The target is Enhancer of rudimentary homolog, a small, highly conserved protein. The site is a largely helical surface, rich in lysine and arginine, with neighbouring strands and loops.

Target sequence: MSHTILLVQPTRRPEGRTYADYESVNECVEGVCKIYEEHLKRRNPNSPSITYGISQLFDFIDDLADLSCLVYRADTQTHQPYNKDWIKGKIYVLLRRQAQQAGK

Starting nanobody: EVQLLESGGGEVQPGGSLRLSCAASGFTFSENLMSWYRQAPGKQREWVSTILDDGDTGYAESVKGRFTISRDNAKNTLYLQMSSLRAEDTAVYYCATWDLDDDDYDSPDPDYWGQGTLVTVKP

Predicted complex (target, then binder):
């Protein structure tokens, strides 16, 4: 479990920058998905459920002015930065792992 | 033992094309996702593209529309077709995969890496 700090800047205005702490990388990546889900709930408050494809999620991520995370590395005892594209790559791993577990 | 071996790198002019290959062994290739990463001099290694076992693909924004990831499960080979190459694409390219049976898959980085192949796009 690697302590992970998520940095979100929705627009080019730095005053809108927010931070969140997670106990793991996977919780952080799930947190990114939840940010998009909350965005959808706000835009569609009368919808009884939320569905989306990965391309819609990635479009949302690409529209953020910045999205990055700092992952604690035990081997260096430092937090290493990872960018928006790395987060997209990790979303694929999360989804593939979830599909594998559902099939069991 | 998992082995990944990249090939196909070289020098190319801006606007040119290259096709990278990654020969894989030591695991069930057809059941795993496969990824390309790259590392430019002095920079952190970055994600380029992923292909799932069902054929779904994803790309980093900087390469979308120019790079195409594909796989040949009969040959246990991963490919990256690169076109419209730019100077900023100069990097060592790595193929990589995750151990999806590992219960602790929380690592920020893939579990297995090749040794890399150098792509140089002349300025």
């Amino acid at each position: 479990m690697s302590h992970t700090i998520l940095l979100v800047q929705p627009t080019r205005r730095p005053e809108g920058r927010t931070y969140a702490d997670y106990e793991s990388v996977n919780e952080c990546v799930e947190g990114v998905c939840k940010i998009y889900e909350e965005h959808l709930k706000r835009r569609n408050p009368n919808s009884p459920s939320i569905t989306y494809g990965i391309s819609q999620l990635f479009d949302f991520i690409d529209d953020l002015a910045d999205l990055s995370c700092l992952v604690y590395r035990a081997d260096t005892q430092t937090h290493q930065p990872y960018n928006k594209d790395w987060i997209k790559g990790k979303i694929y791993v999360l989804l593939r792992r979830q599909a594998q577990q559902a099939g069991k | 033992e998992v082995q990944l071996l990249e090939s196909g790198g070289g020098e190319v002019q801006p606007g040119g094309s290259l096709r990278l290959s990654c020969a894989a062994s030591g695991f069930t290739f057809s059941e795993n996702l496969m990824s390309w990463y790259r590392q430019a001099p002095g920079k952190q290694r970055e994600w380029v593209s992923t292909i799932l076992d069902d054929g779904d693909t994803g790309y980093a924004e900087s390469v979308k529309g120019r790079f195409t990831i594909s796989r040949d499960n009969a040959k246990n080979t991963l490919y990256l077709q690169m076109s419209s190459l730019r100077a900023e694409d100069t990097a060592v390219y790595y193929c990589a995969t995750w151990d999806l049976d590992d219960d602790d898959y929380d690592s920020p980085d893939p579990d297995y890496w090749g040794q890399g192949t150098l792509v140089t796009v002349k300025p």

Numbering runs sequentially along each chain, without an antibody scheme. All structures and binding outcomes here are computed, not measured. Each variant is made from the best design so far, the parent.

## Variant 1: L100D/Y105N/P108D

Problem: In the binder's CDR3 loop, Leu100 touches target Arg96, Tyr105 meets target Asn26 and Arg97, and Pro108 sits against target Val71, Tyr82 and Trp86. Which way, if any, would L100D/Y105N/P108D move predicted binding?

Solution: Sharply downward. No reliable pose emerges, perhaps because three packing side chains give way to small polar ones.

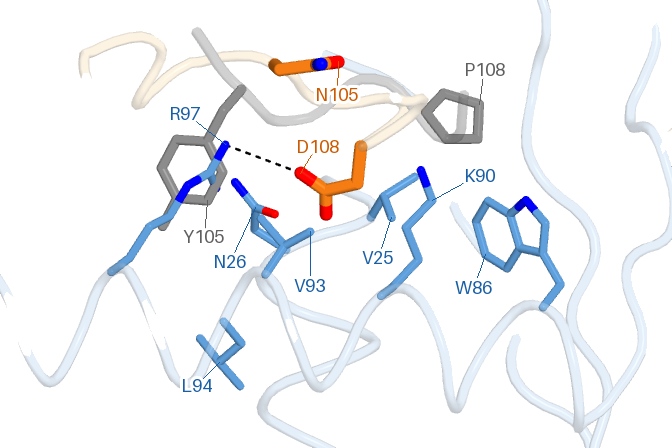
P108D and Y105N (old side chains gray, new orange) near target Asn26, Trp86 and Arg97 (blue). Throughout, dashed lines are the polar contacts of just the one model drawn; some don't hold up in repeat predictions, and the text doesn't count them.

## Variant 2: E31D/W98Y

Problem: In CDR1, Glu31's backbone hydrogen-bonds to target Arg96; in CDR3, Trp98 rests on target Lys90 and Val93. Does E31D/W98Y favour or disfavour binding?

Solution: It disfavours predicted binding. Asp31 loses the bond and Tyr98 keeps only target Val93; either change could be responsible.

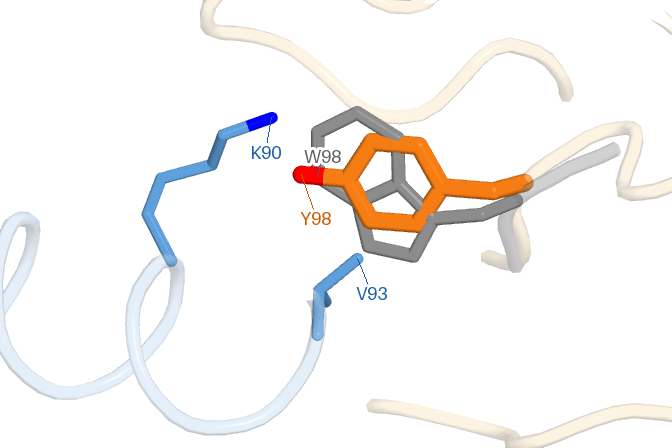
W98Y beside target Lys90 and Val93.

## Variant 3: L33D/D102E/Y105K

Problem: CDR1's Leu33 lies against target Val93 and Arg96, CDR3's Asp102 has no steady partner, and Tyr105 meets target Asn26 and Arg97. How would you characterise L33D/D102E/Y105K?

Solution: Very unfavourable in the prediction, with no dependable pose. Placing a charge against hydrophobic target Val93 is one plausible cause.

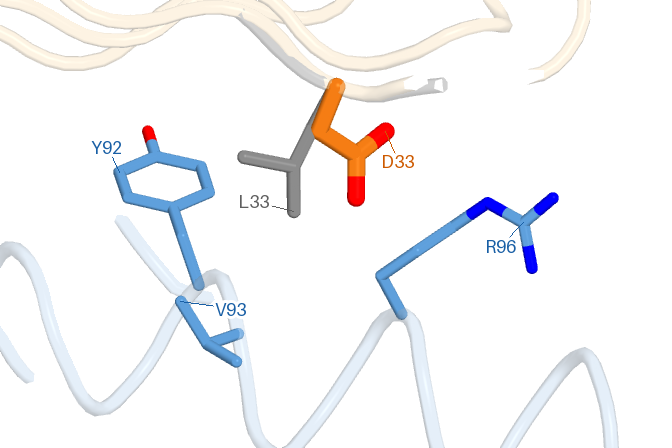
L33D, laid onto the parent's pose, near target Tyr92, Val93 and Arg96.

## Variant 4: L52G

Problem: CDR2's Leu52 leans on target Tyr92. If you ordered L52G, should you expect better or worse binding?

Solution: Worse; predicted binding drops. Gly52 makes a backbone hydrogen bond to that tyrosine and binder Asp54 gains a salt bridge to target Arg96, but these apparently cannot replace hydrophobic packing.

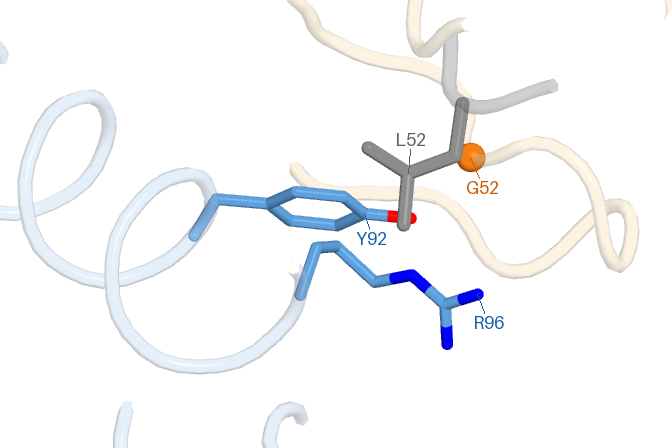
L52G beside target Tyr92 and Arg96.

## Variant 5: L33M/D106W

Problem: Binder Leu33 touches target Val93 and Arg96, while CDR3's Asp106 hydrogen-bonds to the backbone of target Ser2, Val25 and Asn26. Does L33M/D106W leave binding better or worse?

Solution: Far worse, as modelled, with no convincing pose. Tryptophan cannot reproduce a carboxylate's hydrogen bonds, a likely cause, though Met33 may contribute.

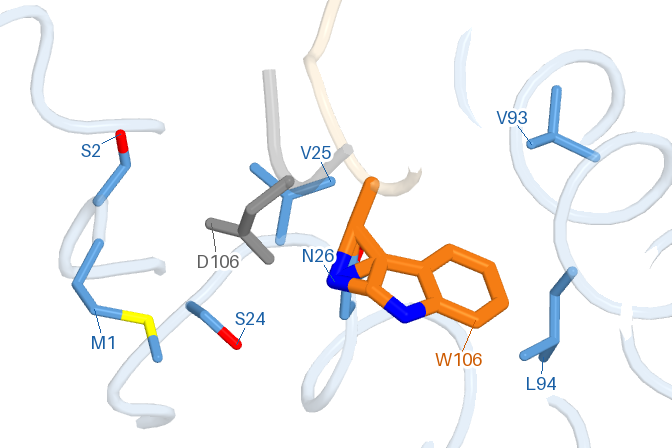
D106W among target Ser2, Ser24, Val25 and Asn26.

## Variant 6: L52I/Y105S/S107D

Problem: Binder Leu52 touches target Tyr92, Tyr105 meets target Asn26 and Arg97, and Ser107's backbone bonds to target Lys90. Is L52I/Y105S/S107D an improvement or a liability?

Solution: It improves predicted binding and becomes the parent. Ile52 and Asp107 keep their predecessors' contacts, and Ser105's backbone bonds to target Asn26. The pose shifts, bringing binder Leu33 onto target Gly89 and Tyr92. Both this reseating and extra negative charge near a basic helix may help, but no single mutation can be credited.

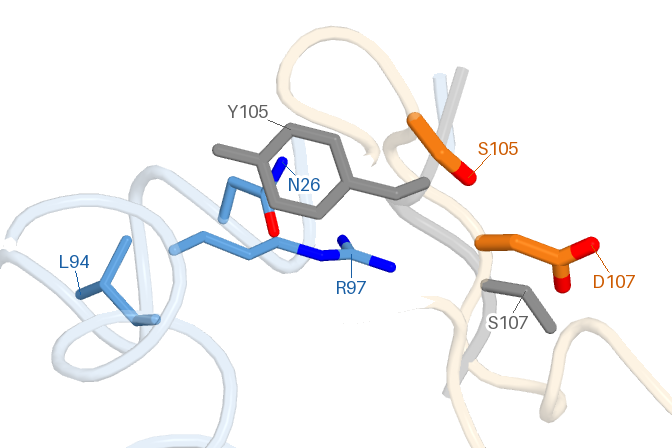
Y105S and S107D near target Asn26, Leu94 and Arg97.

## Variant 7: D102P

Problem: Binder Asp102 now hydrogen-bonds through its backbone to target Arg97. In what direction would D102P move predicted binding?

Solution: Steeply downward. Pro102 finds no lasting contact and the pose shifts. Proline's ring probably restricts the loop's shape, and a charge suited to arginine is gone.

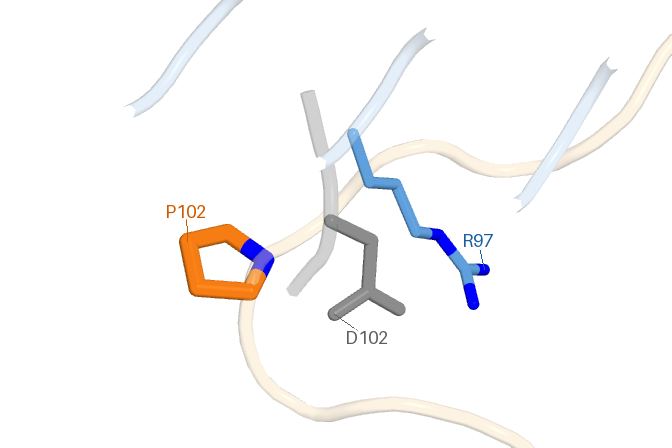
D102P beside target Arg97.

## Variant 8: I52A/S105Y

Problem: Binder Ile52 contacts target Tyr92, and Ser105's backbone bonds to target Asn26. Comment on whether I52A/S105Y favours binding.

Solution: It disfavours modelled binding. In a shifted pose, Ala52 meets target Arg96 and Tyr105 meets target Gln101, apparently poor replacements for their former partners.

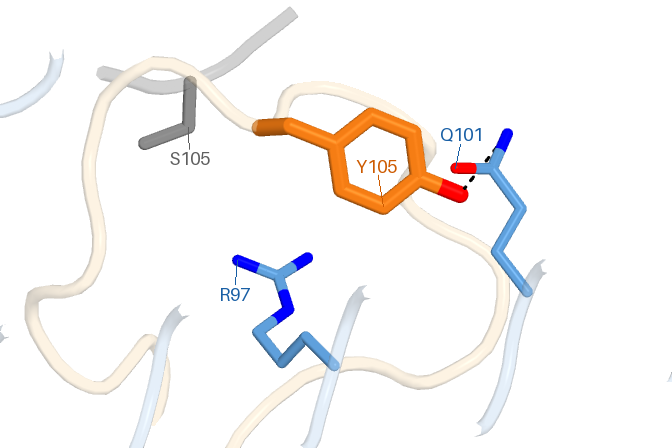
S105Y near target Arg97 and Gln101, with the parent laid onto the new pose.

## Variant 9: W98Y

Problem: Binder Trp98 still rests on target Lys90 and Val93. What is the effect of W98Y alone?

Solution: Favourable: predicted binding improves, and this becomes the parent. Tyr98 keeps both partners, so the contacts do not explain the gain. Variant 2's loss may therefore reflect E31D or the earlier pose.

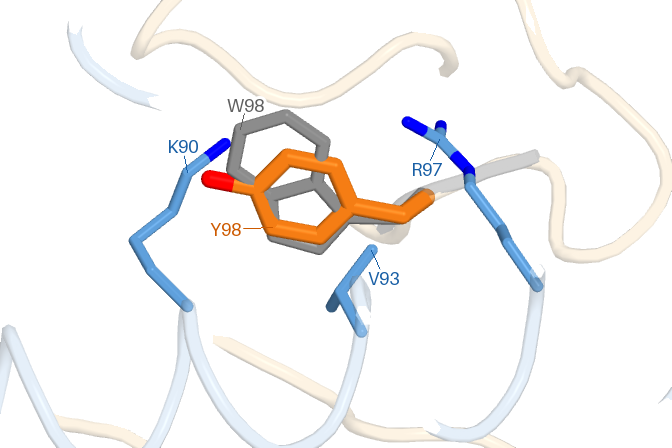
W98Y near target Lys90, Val93 and Arg97.

## Variant 10: P108D

Problem: Binder Pro108 nestles against target Val25, Val71 and Trp86. Would P108D be a better or worse design to order?

Solution: Much worse; computed binding falls. The pose shifts and Asp108 moves to target Val93 and Arg97, forming a salt bridge with the latter. The hydrophobic patch it leaves probably suits proline better.

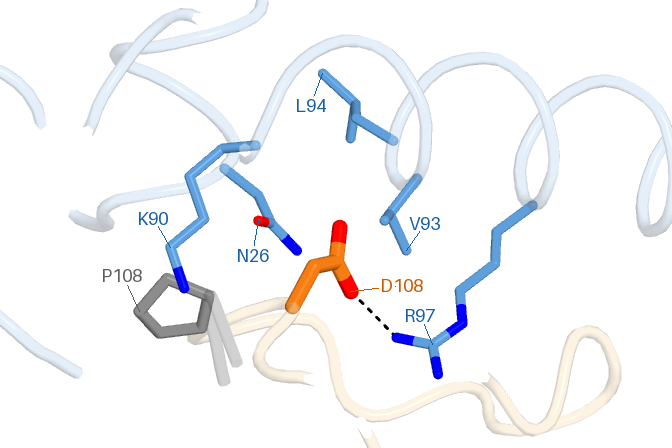
P108D near target Val93 and Arg97, with the parent laid onto the new pose.

## Variant 11: E31D/D101N/D102G

Problem: Binder Glu31 makes backbone bonds to target Tyr92 and Arg96, plus a salt bridge to the latter. Binder Asp101 grazes target Gln100 and Lys104, and Asp102 contacts target Arg97. Is binding better or worse with E31D/D101N/D102G?

Solution: Neither; predicted binding looks about equal, and the parent stays. Asp31 keeps the backbone bonds without the salt bridge, while Asn101 and Gly102 only skim the target. The original side chains seem dispensable here.

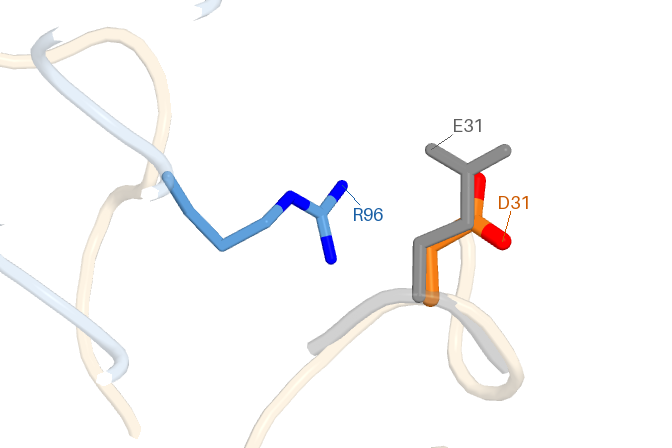
E31D beside target Arg96.

## Variant 12: D53L/D102E

Problem: CDR2's Asp53 touches and hydrogen-bonds to target Tyr92, while binder Asp102 lies against target Arg97. Does D53L/D102E improve binding, or is it a liability?

Solution: It improves predicted binding, and both mutations carry forward. Leu53 offers the tyrosine a hydrophobic surface, and Glu102 forms a salt bridge with the arginine, probably through its longer reach.

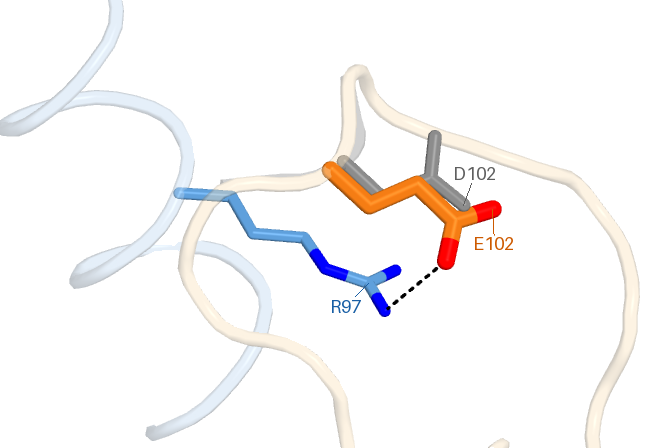
D102E beside target Arg97.

## Variant 13: G58R

Problem: CDR2's Gly58 only brushes target Asp85. Which way would G58R move predicted binding?

Solution: Far downward. Arg58 forms salt bridges with target Asp62 and Asp85 but approaches positively charged target Lys88, and binder Tyr59 loses its backbone bonds to target Asn83 and Asp85. Crowding and repulsion likely outweigh the gains.

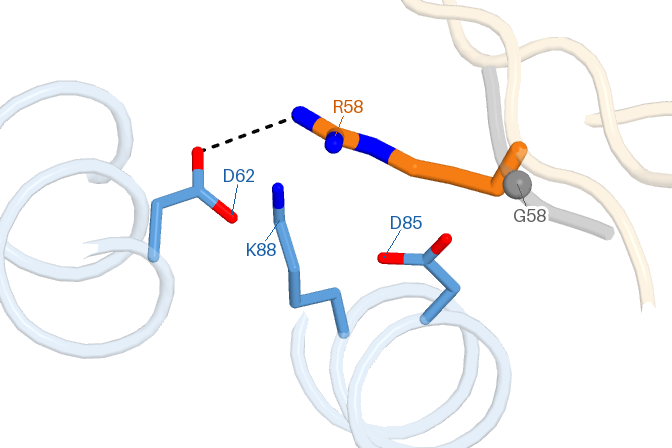
G58R among target Asp62, Asp85 and Lys88.

## Variant 14: E31D/I52A/E102D

Problem: Binder Glu31 and Glu102 pair with target Arg96 and Arg97 respectively, and Ile52 sits against target Phe58 and Tyr92. Does E31D/I52A/E102D favour or disfavour binding?

Solution: It strongly disfavours predicted binding. The binder docks differently, with all three shortened residues hardly in contact. Since Asp31 and Asp102 are tolerated in earlier designs, I52A is the likeliest cause.

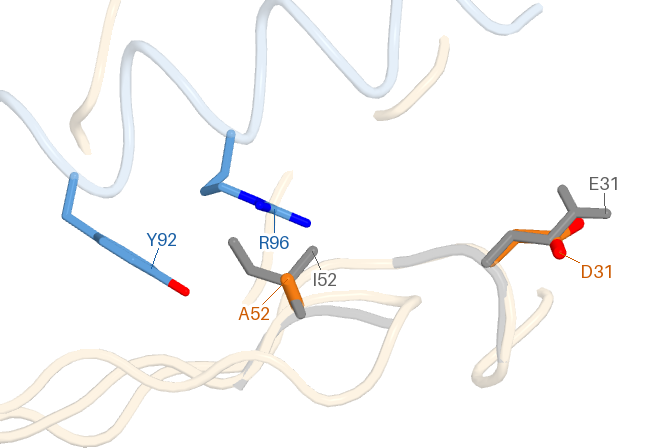
I52A and E31D near target Tyr92 and Arg96, with the parent laid onto the new pose.

## Variant 15: E31D/L33V/P108D

Problem: Binder Glu31 bonds to target Tyr92 and Arg96, Leu33 covers target Gly89 and Val93, and Pro108 contacts target Trp86 and Lys90. Characterise the effect of E31D/L33V/P108D.

Solution: Unfavourable: modelled binding suffers. Asp31 keeps only backbone bonds, Val33 touches target Tyr92 and Val93, and Asp108 touches target Val25 and pairs with target Arg73. Again, a salt bridge may not repay losing proline's packing.

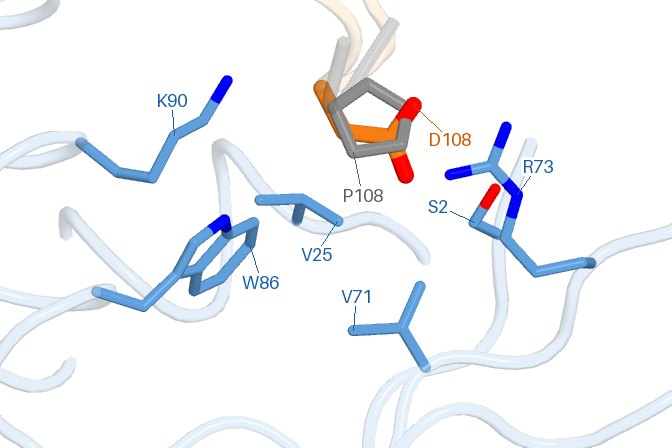
P108D near target Val25, Arg73 and Trp86.

## Variant 16: L53D

Problem: Binder Leu53 rests on target Tyr92. Before ordering L53D, would you expect it to bind better or worse than the parent?

Solution: Worse; predicted binding drops, although Asp53 adds a hydrogen bond to that tyrosine and a salt bridge to target Arg96. This reversal isolates leucine's benefit, perhaps because stripping water from aspartate costs more than its bonds return.

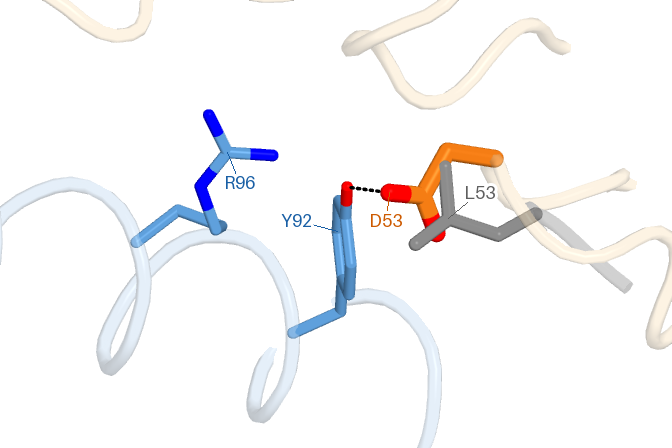
L53D beside target Tyr92 and Arg96.

## Variant 17: L53W/L100Q

Problem: Binder Leu53 touches target Tyr92, and Leu100 lies on target Val93 and Arg96. Does L53W/L100Q leave binding better or worse?

Solution: Far worse, by prediction. In a different pose, Trp53 meets target Ala99 and binder Gln100 scarcely reaches target Gln100. Excess bulk, lost hydrophobic contact or both could explain it.

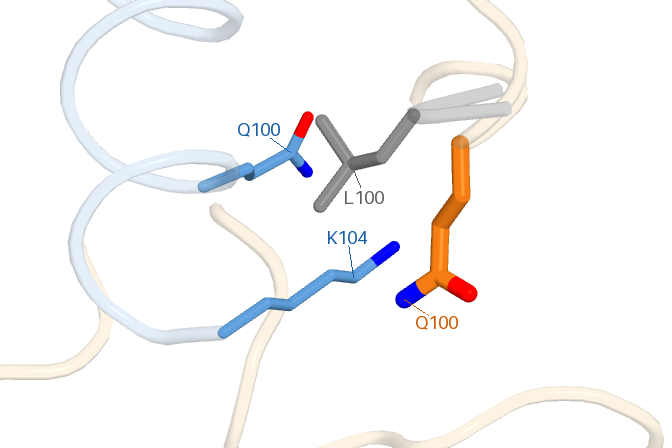
L100Q near target Gln100 and Lys104, with the parent laid onto the new pose.

## Variant 18: D99Q/D103Y/D109Q

Problem: In CDR3, Asp99's backbone bonds to target Arg97, Asp103 hydrogen-bonds to target Gln101, and Asp109 pairs with target Arg73. Is D99Q/D103Y/D109Q an improvement or a liability?

Solution: A large predicted liability, leaving no trustworthy pose. Removing three negative charges probably weakens the match to this basic surface.

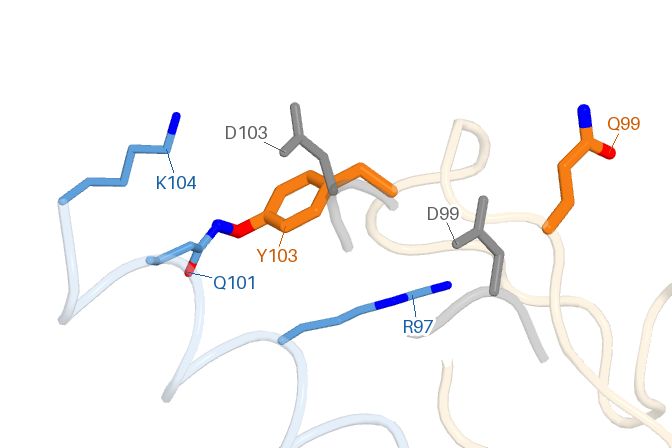
D103Y and D99Q near target Arg97, Gln101 and Lys104.

## What this target wants

The best design is variant 12, carrying L52I/D53L/W98Y/D102E/Y105S/S107D. It is predicted to bind far better than the start, with a confidently modelled interface.

Final sequence: EVQLLESGGGEVQPGGSLRLSCAASGFTFSENLMSWYRQAPGKQREWVSTIILDGDTGYAESVKGRFTISRDNAKNTLYLQMSSLRAEDTAVYYCATYDLDEDDSDDPDPDYWGQGTLVTVKP

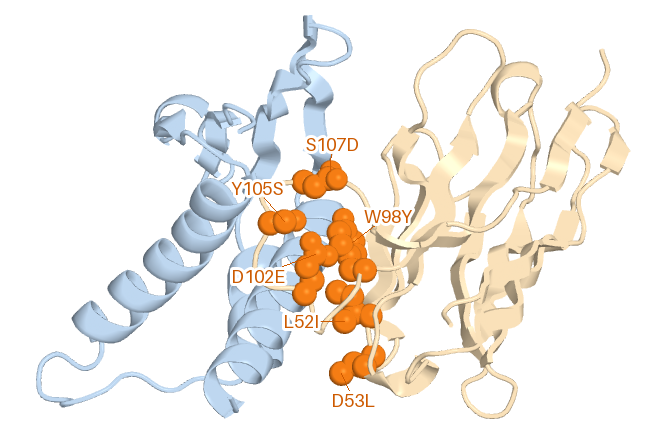
The final complex, target pale blue and binder pale orange, with side chains that differ from the start as orange spheres.

The predictions favour hydrophobic cover for the target's helix: binder Ile52 and Leu53 on target Tyr92, binder Leu33, Tyr98 and Leu100 around target Val93, and binder Pro108 on target Trp86. Single mutations support the choices at 52, 53, 98 and 108 most directly.

Around that core, they favour an acidic CDR3, with binder Glu102 and Asp111 pairing with target Arg97, Asp109 with target Arg73, and Asp106 holding the target's backbone at Ser2, Val25 and Asn26. This evidence comes mostly from contacts and combined mutations, and not every acid appears necessary.

They disfavour shrinking binder position 52, aspartate at 53 or 108, arginine in place of Gly58, and proline at 102. In these models, a new salt bridge does not make up for disturbing a good fit.